Side-chain changes in a minibinder against a YbaB/EbfC family protein

The site posed a problem of mixed chemistry. On this YbaB/EbfC DNA-binding family protein from Actinomycetes, a long helical surface of alanine, leucine and isoleucine was interrupted by arginine and lysine. A binder had to cover the nonpolar stretches while accommodating the positive charges between them. The starting design, 73 residues long, lay against it mainly through two helices.

Every structure and outcome here came from a computed view of the interface, and none from an experiment.

Target sequence: MVNVMGQTPEDAMRILQERIDEAQRQAQGARDFVEALQKARITGHDSRSEIEVEVNSDGRMVNIEIDEQALEGSASDLEQAIMEAYADAGNNMREFVRQRATECYGDKVGLMRGYLDNLDATLGSLGR

Starting binder: RRRRHRRRFDDEDDEERLLRRLSQLFTAVVVDNVAQLREDFPGVSPRLLRAAIAIFVAIMADEFREALAEIIE

Predicted starting complex, target first:
Amino acid sequence: MVNVMGQTPEDAMRILQERIDEAQRQAQGARDFVEALQKARITGHDSRSEIEVEVNSDGRMVNIEIDEQALEGSASDLEQAIMEAYADAGNNMREFVRQRATECYGDKVGLMRGYLDNLDATLGSLGR
Amino acid sequence: RRRRHRRRFDDEDDEERLLRRLSQLFTAVVVDNVAQLREDFPGVSPRLLRAAIAIFVAIMADEFREALAEIIE
Repeated sequence: MVNVMGQTPEDAMRILQERIDEAQRQAQGARDFVEALQKARITGHDSRSEIEVEVNSDGRMVNIEIDEQALEGSASDLEQAIMEAYADAGNNMREFVRQRATECYGDKVGLMRGYLDNLDATLGSLGR
Repeated sequence: RRRRHRRRFDDEDDEERLLRRLSQLFTAVVVDNVAQLREDFPGVSPRLLRAAIAIFVAIMADEFREALAEIIE
């Protein structure tokens, strides 16, 4: 026994290298998470499925599709349907982000809480 | 050498040197992985990249702390 735990300096470097190899496998999780969010395109729709909105992970609307049936109501009905679809897309993206974060970071996902809370608030405000 | 012996009179200085070398290794790993993230995702939003780096660094710091606990305690 050479130090507090009976470790030599060479043994300590080996133990650290093993932990670093594990942490580098978790570094792949960070890259996977960035790739997933950068590529993500998630849709939402209103209750009648007449409006479909597509958003990216920043919450920007990147596409909208409007069924002709949506045009049969008032302008106010159309406005409400669009806002509902946008809100639904935001909520679906929130779920995608949460699921992907858990998949990429596993038991360490709790360290992401501050970032995830901030993004969650942004995505939860869509269509408001 | 195959011999092992305890170094009784500079244990605190040896521990500080070991911690310094371990910290240098950890830092090199973090810097390399952050550089790789930037190269792998050109054009990623600065906000997402900063958040991913911050989360990655927090995870790596936790792994480093756990490694130190295994080595020293």

Each step mutated the parent, meaning the best binder so far, and was compared with it. All mutations were in the binder, and residues on the other chain are marked as the target's.

Step 1. According to the prediction, the L22H, A58G, I59Y variant bound the target worse than the parent. It had no reliable placement, so its contacts were unknown. In the parent, L22 in the first helix lay against target M13 and L16. In the second helix, I59 met target Q26 and K108, and A58 grazed target L111. A polar histidine or bulky tyrosine may have fitted poorly, but the effects could not be separated.

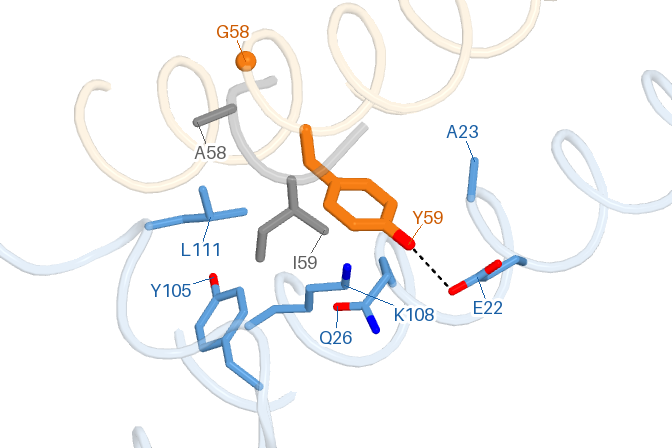
I59Y and A58G near target Q26, Y105, K108 and L111, with old side chains gray, new ones orange and target residues blue. Here and below, any dashes link polar atoms that lie close in one sampled model; the text follows the consensus of the predictions, so the two can differ.

Step 2. With L22E, N33R and Q36T in place, the binder appeared to underperform the parent in the model. No dependable complex emerged. Among these first-helix mutations, L22E put a charge where leucine had covered target M13 and L16, a plausible cost. N33 had only skimmed target Q24 and A27, while Q36 had leaned on target R31.

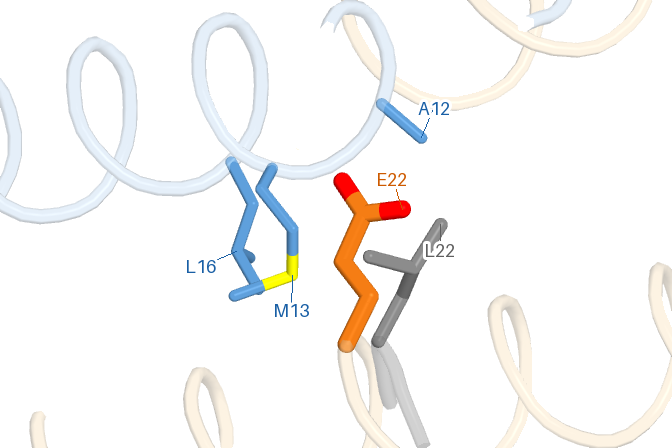
L22E beside target A12, M13 and L16.

Step 3. For F56W, I59L and E63F, predicted affinity was lower than the parent's. The variant's position was uncertain. F56 had rested on target A27, and I59 on target Q26 and K108. E63 had formed a salt bridge to target R19 and a hydrogen bond to target Q26. Phenylalanine could make neither, which may have contributed.

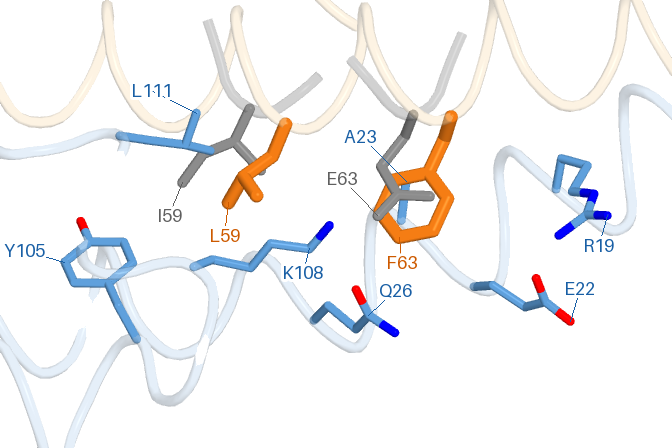
E63F and I59L among target R19, A23, Q26 and K108.

Step 4. L25F, F56W and E63D brought a predicted loss in complex formation, with no trustworthy geometry to inspect. Larger rings replaced both L25, which had covered target L16 and I20, and F56, over target A27. The acid facing target R19 became shorter. Crowding and reduced reach were both possible causes.

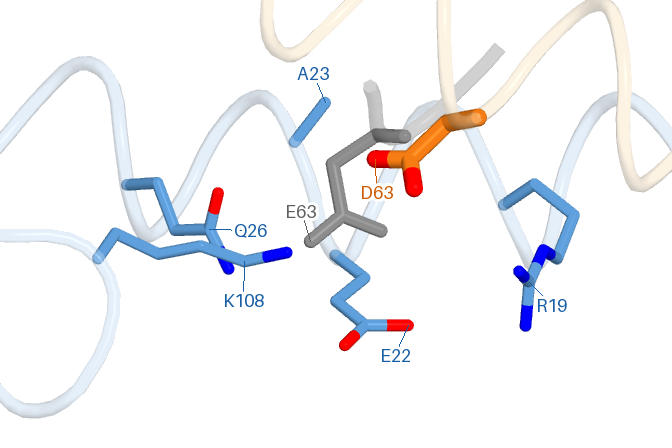
E63D near target R19, Q26 and K108.

Step 5. D40E, I55V and F64M left the modelled hold neither tighter nor looser. E40, in the first helix, kept the salt bridge to target R31, which also gained hydrogen bonds from binder N33 and Q36. In the second helix, V55 retained target Y105 and M112 and added L111, and M64 still met target L16. Conserving charge and nonpolar character probably preserved the fit. The parent stayed.

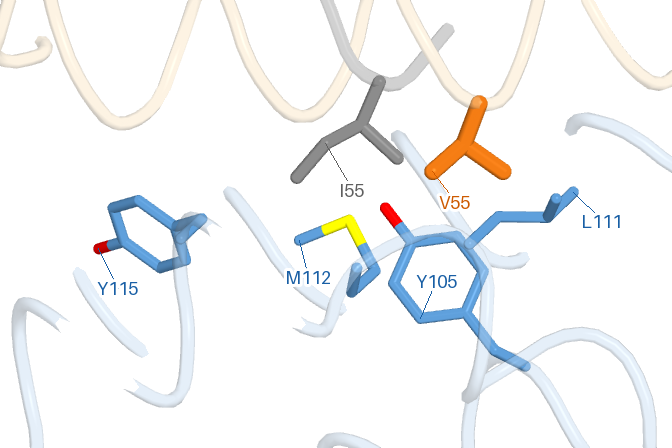
I55V with target Y105, L111, M112 and Y115.

Step 6. According to the prediction, L22F, L37D and E63D made the binder worse at holding the target. The complex was poorly defined. Position 22 grew bulkier beside target M13 and L16, and the acid paired with target R19 was shortened. L37 had lain against target R31, so an aspartate there offered an opposite charge but sacrificed nonpolar surface.

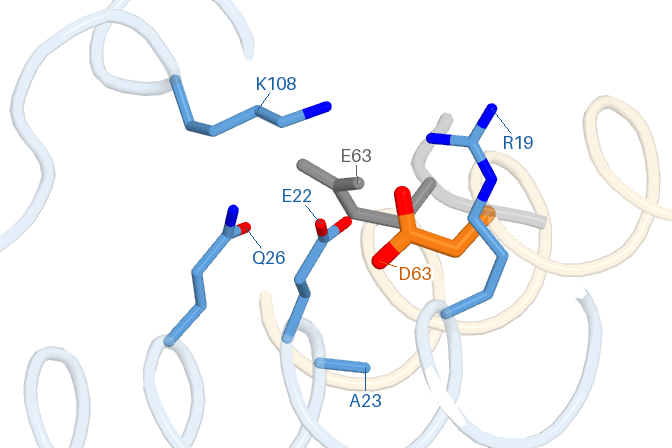
E63D facing target R19, E22, A23 and Q26.

Step 7. The V29Y, Q36S, I55L variant was predicted to bind much as the parent did. Y29 kept valine's contact with target I20 and extended to Q24, whereas the short S36 nearly lost touch with target R31. L55 met target Y105, L111 and M112. Small gains and losses may have cancelled, and the mutations were not kept.

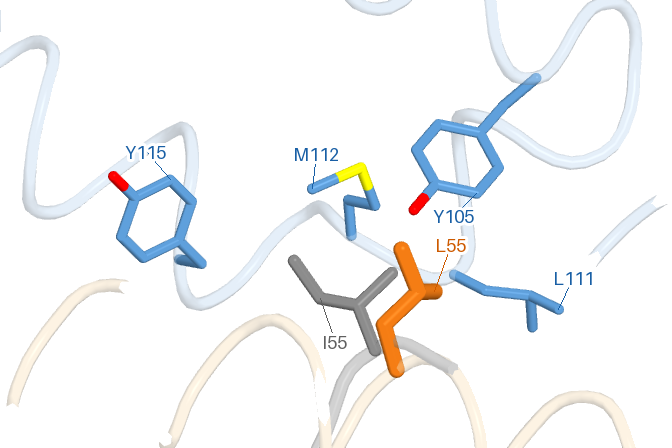
I55L beside target Y105, L111 and M112.

Step 8. With L22M in place, the binder appeared to outbind the parent in the model. Methionine kept target L16 but gave up M13. Nearby, binder E15, L18 and R21 picked up target M1, P9 and M13, respectively, while binder E63 lost its hydrogen bond to target Q26. The flexible side chain may have let its neighbours settle against the target's N-terminal region, since its own contacts did not explain the gain. This variant became the parent.

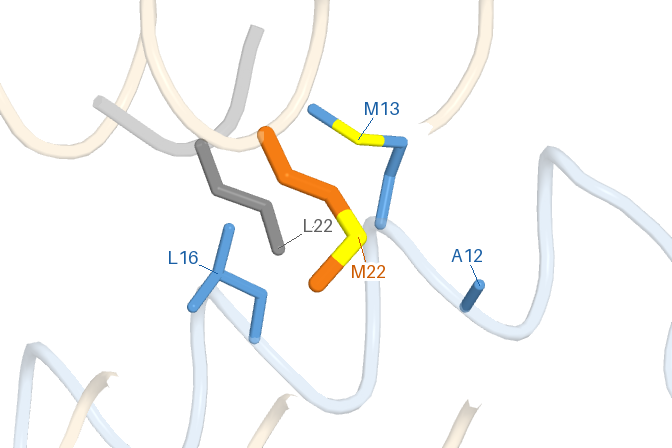
L22M with target A12, M13 and L16.

Step 9. For A67L, computed affinity was lower than the parent's. A67, in the second helix, had sat against target L16 and R19, and the variant could not be placed with confidence. Leucine may have been too large for that space as this parent was arranged. The mutation was set aside.

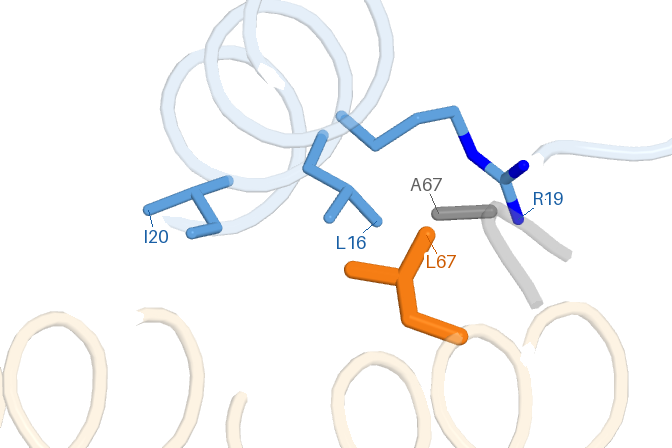
A67L near target L16, R19 and I20.

Step 10. F26Y, A52K and I72M produced a large predicted loss in complex formation. No credible arrangement was found. The original residues had made only glancing contacts: F26 with target I20, A52 with target A30, V34 and Y105, and I72 with the target's N-terminus. A long, charged lysine in that largely nonpolar space was a reasonable suspect, though it was never tested alone.

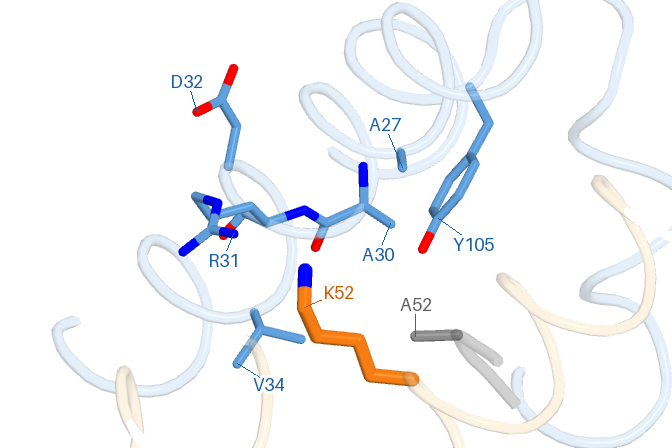
A52K among target A30, R31, V34 and Y105.

Step 11. I55L on its own left the predicted hold essentially unchanged. Leucine kept target Y105 and L111 and exchanged M112 for A30. Binder A58 gained target L111, while binder E15 lost target M1. Together with steps 5 and 7, this suggested that the patch accepted several aliphatic shapes. Isoleucine was retained.

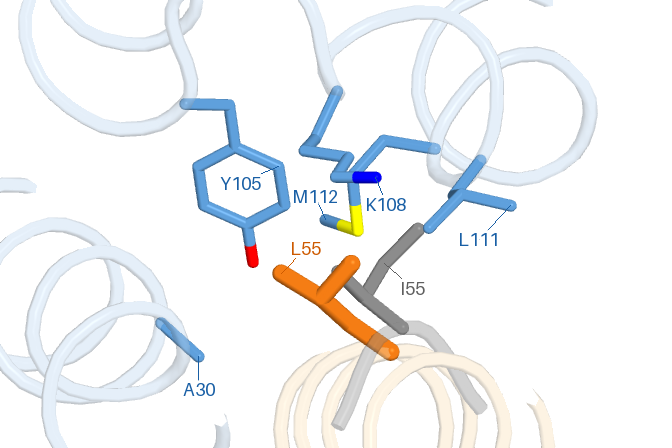
I55L with target A30, Y105, L111 and M112.

Step 12. According to the prediction, E63D alone made the binder worse at holding the target. Aspartate kept the salt bridge to target R19 and added one to K108, but lost contact with A23. Binder L18 and L48 also parted from target P9 and F33, respectively. Glutamate's extra methylene seemed to matter more than the added charge pair, and the same shortening may have contributed in steps 4 and 6.

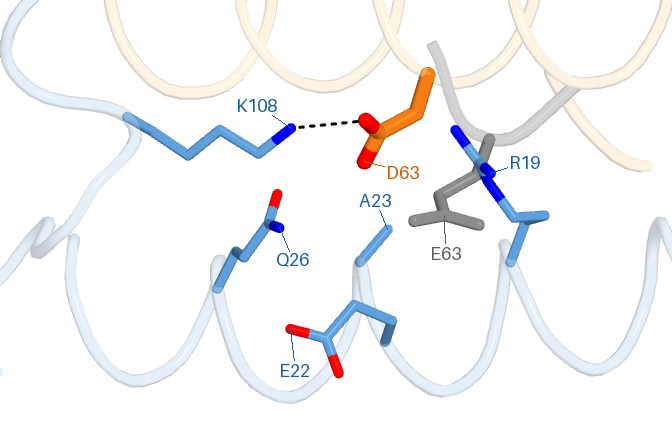
E63D with target R19, A23 and K108.

Step 13. The R6W, R8V, M22I variant was predicted to bind worse than the parent, and its placement was unresolved. R6 and R8, in the binder's N-terminal loop, had no persistent target partners, whereas M22 had met target L16. A β-branched isoleucine might have suited that helical position poorly, but the loop mutations could not be excluded.

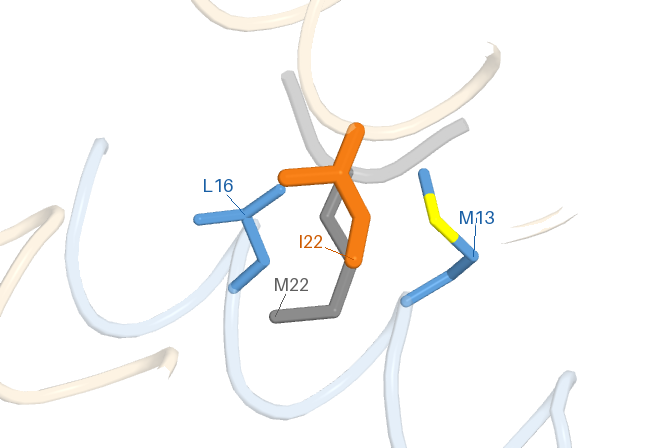
M22I near target M13 and L16.

Step 14. With F9A, R21Q and F64I in place, the modelled binder fell short of the parent. All three side chains became smaller. A9 lost target N3, Q21 lost target M13, and I64 only brushed target L16. Binder L18 also left target P9. Binder E63 gained contact with target E22 and a hydrogen bond to Q26, which apparently did not offset the lost coverage.

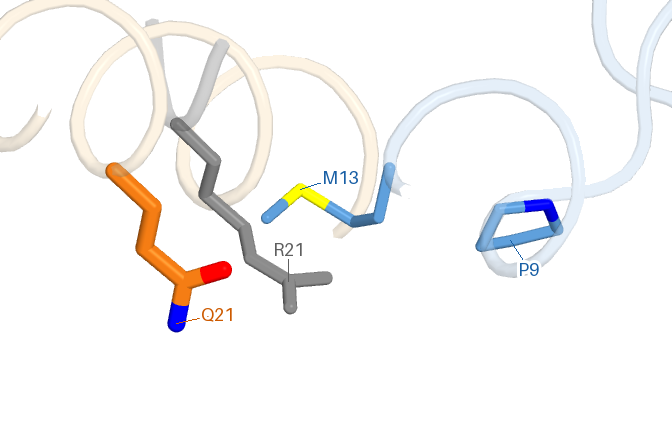
R21Q beside target P9 and M13.

Step 15. For M22I, F41Q and A67E, predicted affinity was far lower than the parent's. The model gave no dependable complex. F41, in the loop between the helices, had covered target R31, V34 and E35, and glutamine removed that ring. E67 brought a charge near target L16 as well as R19, and position 22 was again branched. Lost nonpolar contact was a plausible shared cause.

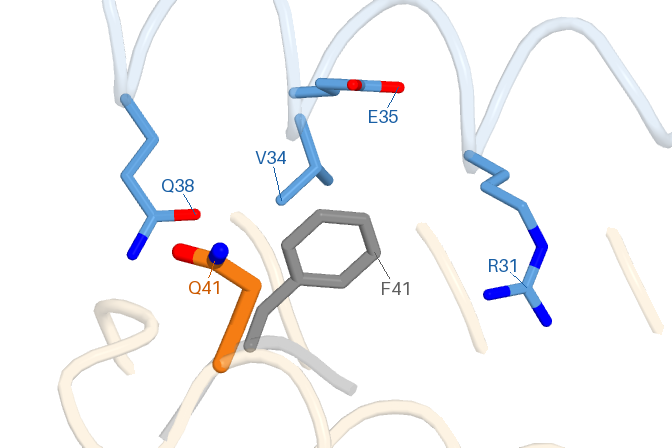
F41Q, laid onto the parent's pose, near target R31, V34, E35 and Q38.

Step 16. R4K, D40I and A58G led to a large computed loss in complex formation, with no reliable binding position. R4 and A58 had only grazed target G6 and L111, respectively. D40 had formed a salt bridge with target R31, which glutamate preserved in step 5 and isoleucine could not. That was the clearest chemical loss, although it was not isolated.

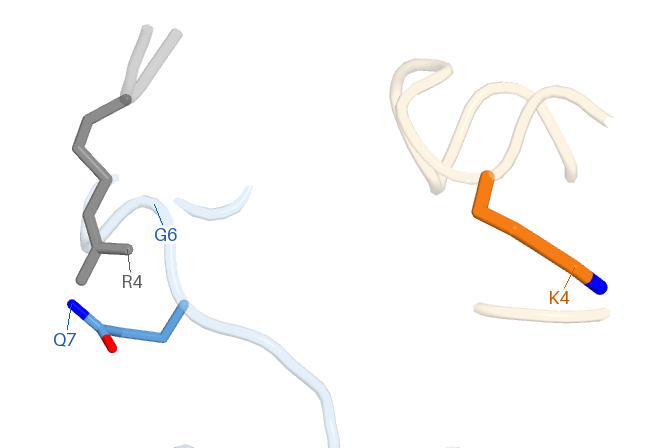
R4K, laid onto the parent's pose, near target G6 and Q7.

Step 17. M22L, F56Y and A67L made the predicted hold far tighter. The binder shifted on the target. Y56 kept target A27, added Q26 and hydrogen-bonded to the backbone of A23, a bond unavailable to phenylalanine's side chain. L67 covered target I15 as well as L16 and R19, and the restored L22 still met target L16. Binder E15 moved from target M1 to V4, binder F26 reached target R19, and binder L18 left target P9 and A12.

Because A67L alone had been unfavorable in step 9, its fit probably depended on the accompanying mutations and the new seating. No single mutation could be credited, and all three were carried forward.

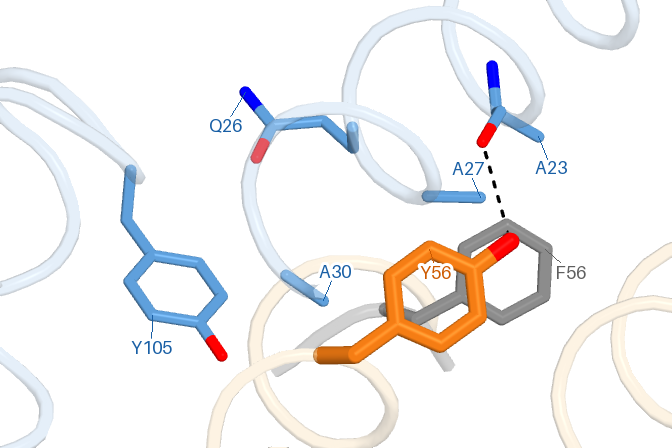
F56Y with target A23, Q26, A27, A30 and Y105.

Step 18. According to the prediction, A51L, A58G and E70Q made the binder better at holding the target. All lay in the second helix. A51 had touched target L119, and leucine extended this to F33, Y115, T122 and L123, apparently filling a largely hydrophobic recess. Q70 kept target I15 and the backbone hydrogen bond to Q7. It traded a salt bridge with target R19 for a hydrogen bond and removed a like-charge approach to target E18. G58 gave up most of alanine's contact with target M112 and Y115, so it may simply have been tolerated. The three, never separated, entered the parent together.

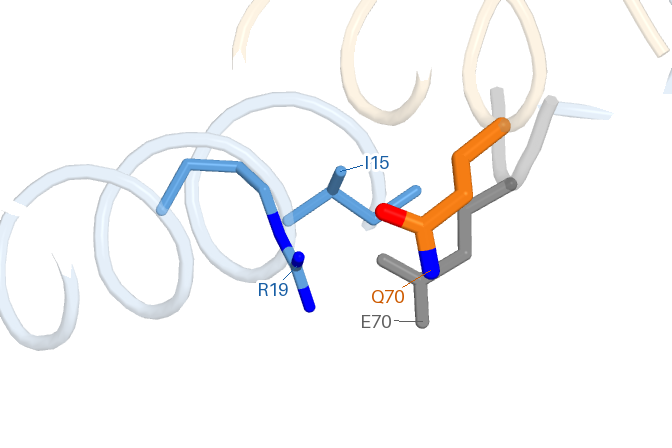
E70Q beside target I15 and R19.

Step 19. The R47M variant was predicted to bind no differently from the parent. In the second helix, methionine kept arginine's contact with target L123 and added T122. Binder E15 gained target M5, but binder L51 lost target L123. Contact seemed to have been redistributed with little net benefit, and R47 stayed.

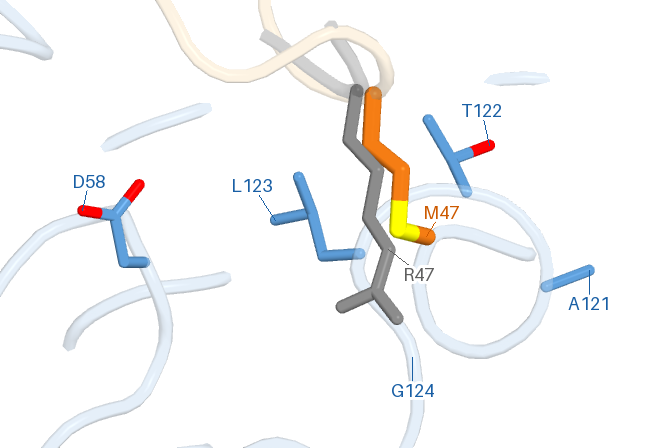
R47M near target D58, T122 and L123.

The best design overall came from step 18 and differed from the start by A51L, F56Y, A58G, A67L and E70Q. It was predicted to bind far better than the starting design, with a confidently modelled interface.

Final binder: RRRRHRRRFDDEDDEERLLRRLSQLFTAVVVDNVAQLREDFPGVSPRLLRLAIAIYVGIMADEFRELLAQIIE

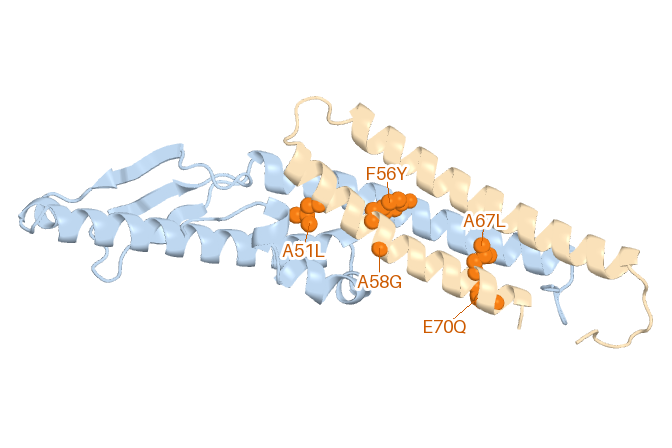
The final complex, with the target pale blue, the binder pale orange and side chains that differ from the start as orange spheres.

The predictions favored nonpolar coverage along both binder helices. Binder L22, L25, V29 and L67 covered the target's I15, L16 and I20 stretch, with leucine or methionine the best-supported choices at position 22. Binder L51 and an aliphatic residue at 55 served the patch around target F33, Y105 and Y115, while binder F41 and L48 covered target V34 and L37. At position 56, the best design used tyrosine, combining a ring against target A27 with a hydrogen bond to the target's backbone.

The favored acids faced the target's basic residues: binder D40 at target R31, and binder D62, E63 and E66 around target R19 and K108. Glutamate was preferred to aspartate at 63, and neutral glutamine suited position 70, near target E18.

The predictions argued against shortening binder E63 or enlarging binder position 67 in isolation. More tentatively, since these mutations came in groups, they disfavored polar residues at binder positions 22 and 41, lysine at 52, loss of the acid at 40, and trimming side chains that already reached the target's nonpolar surface.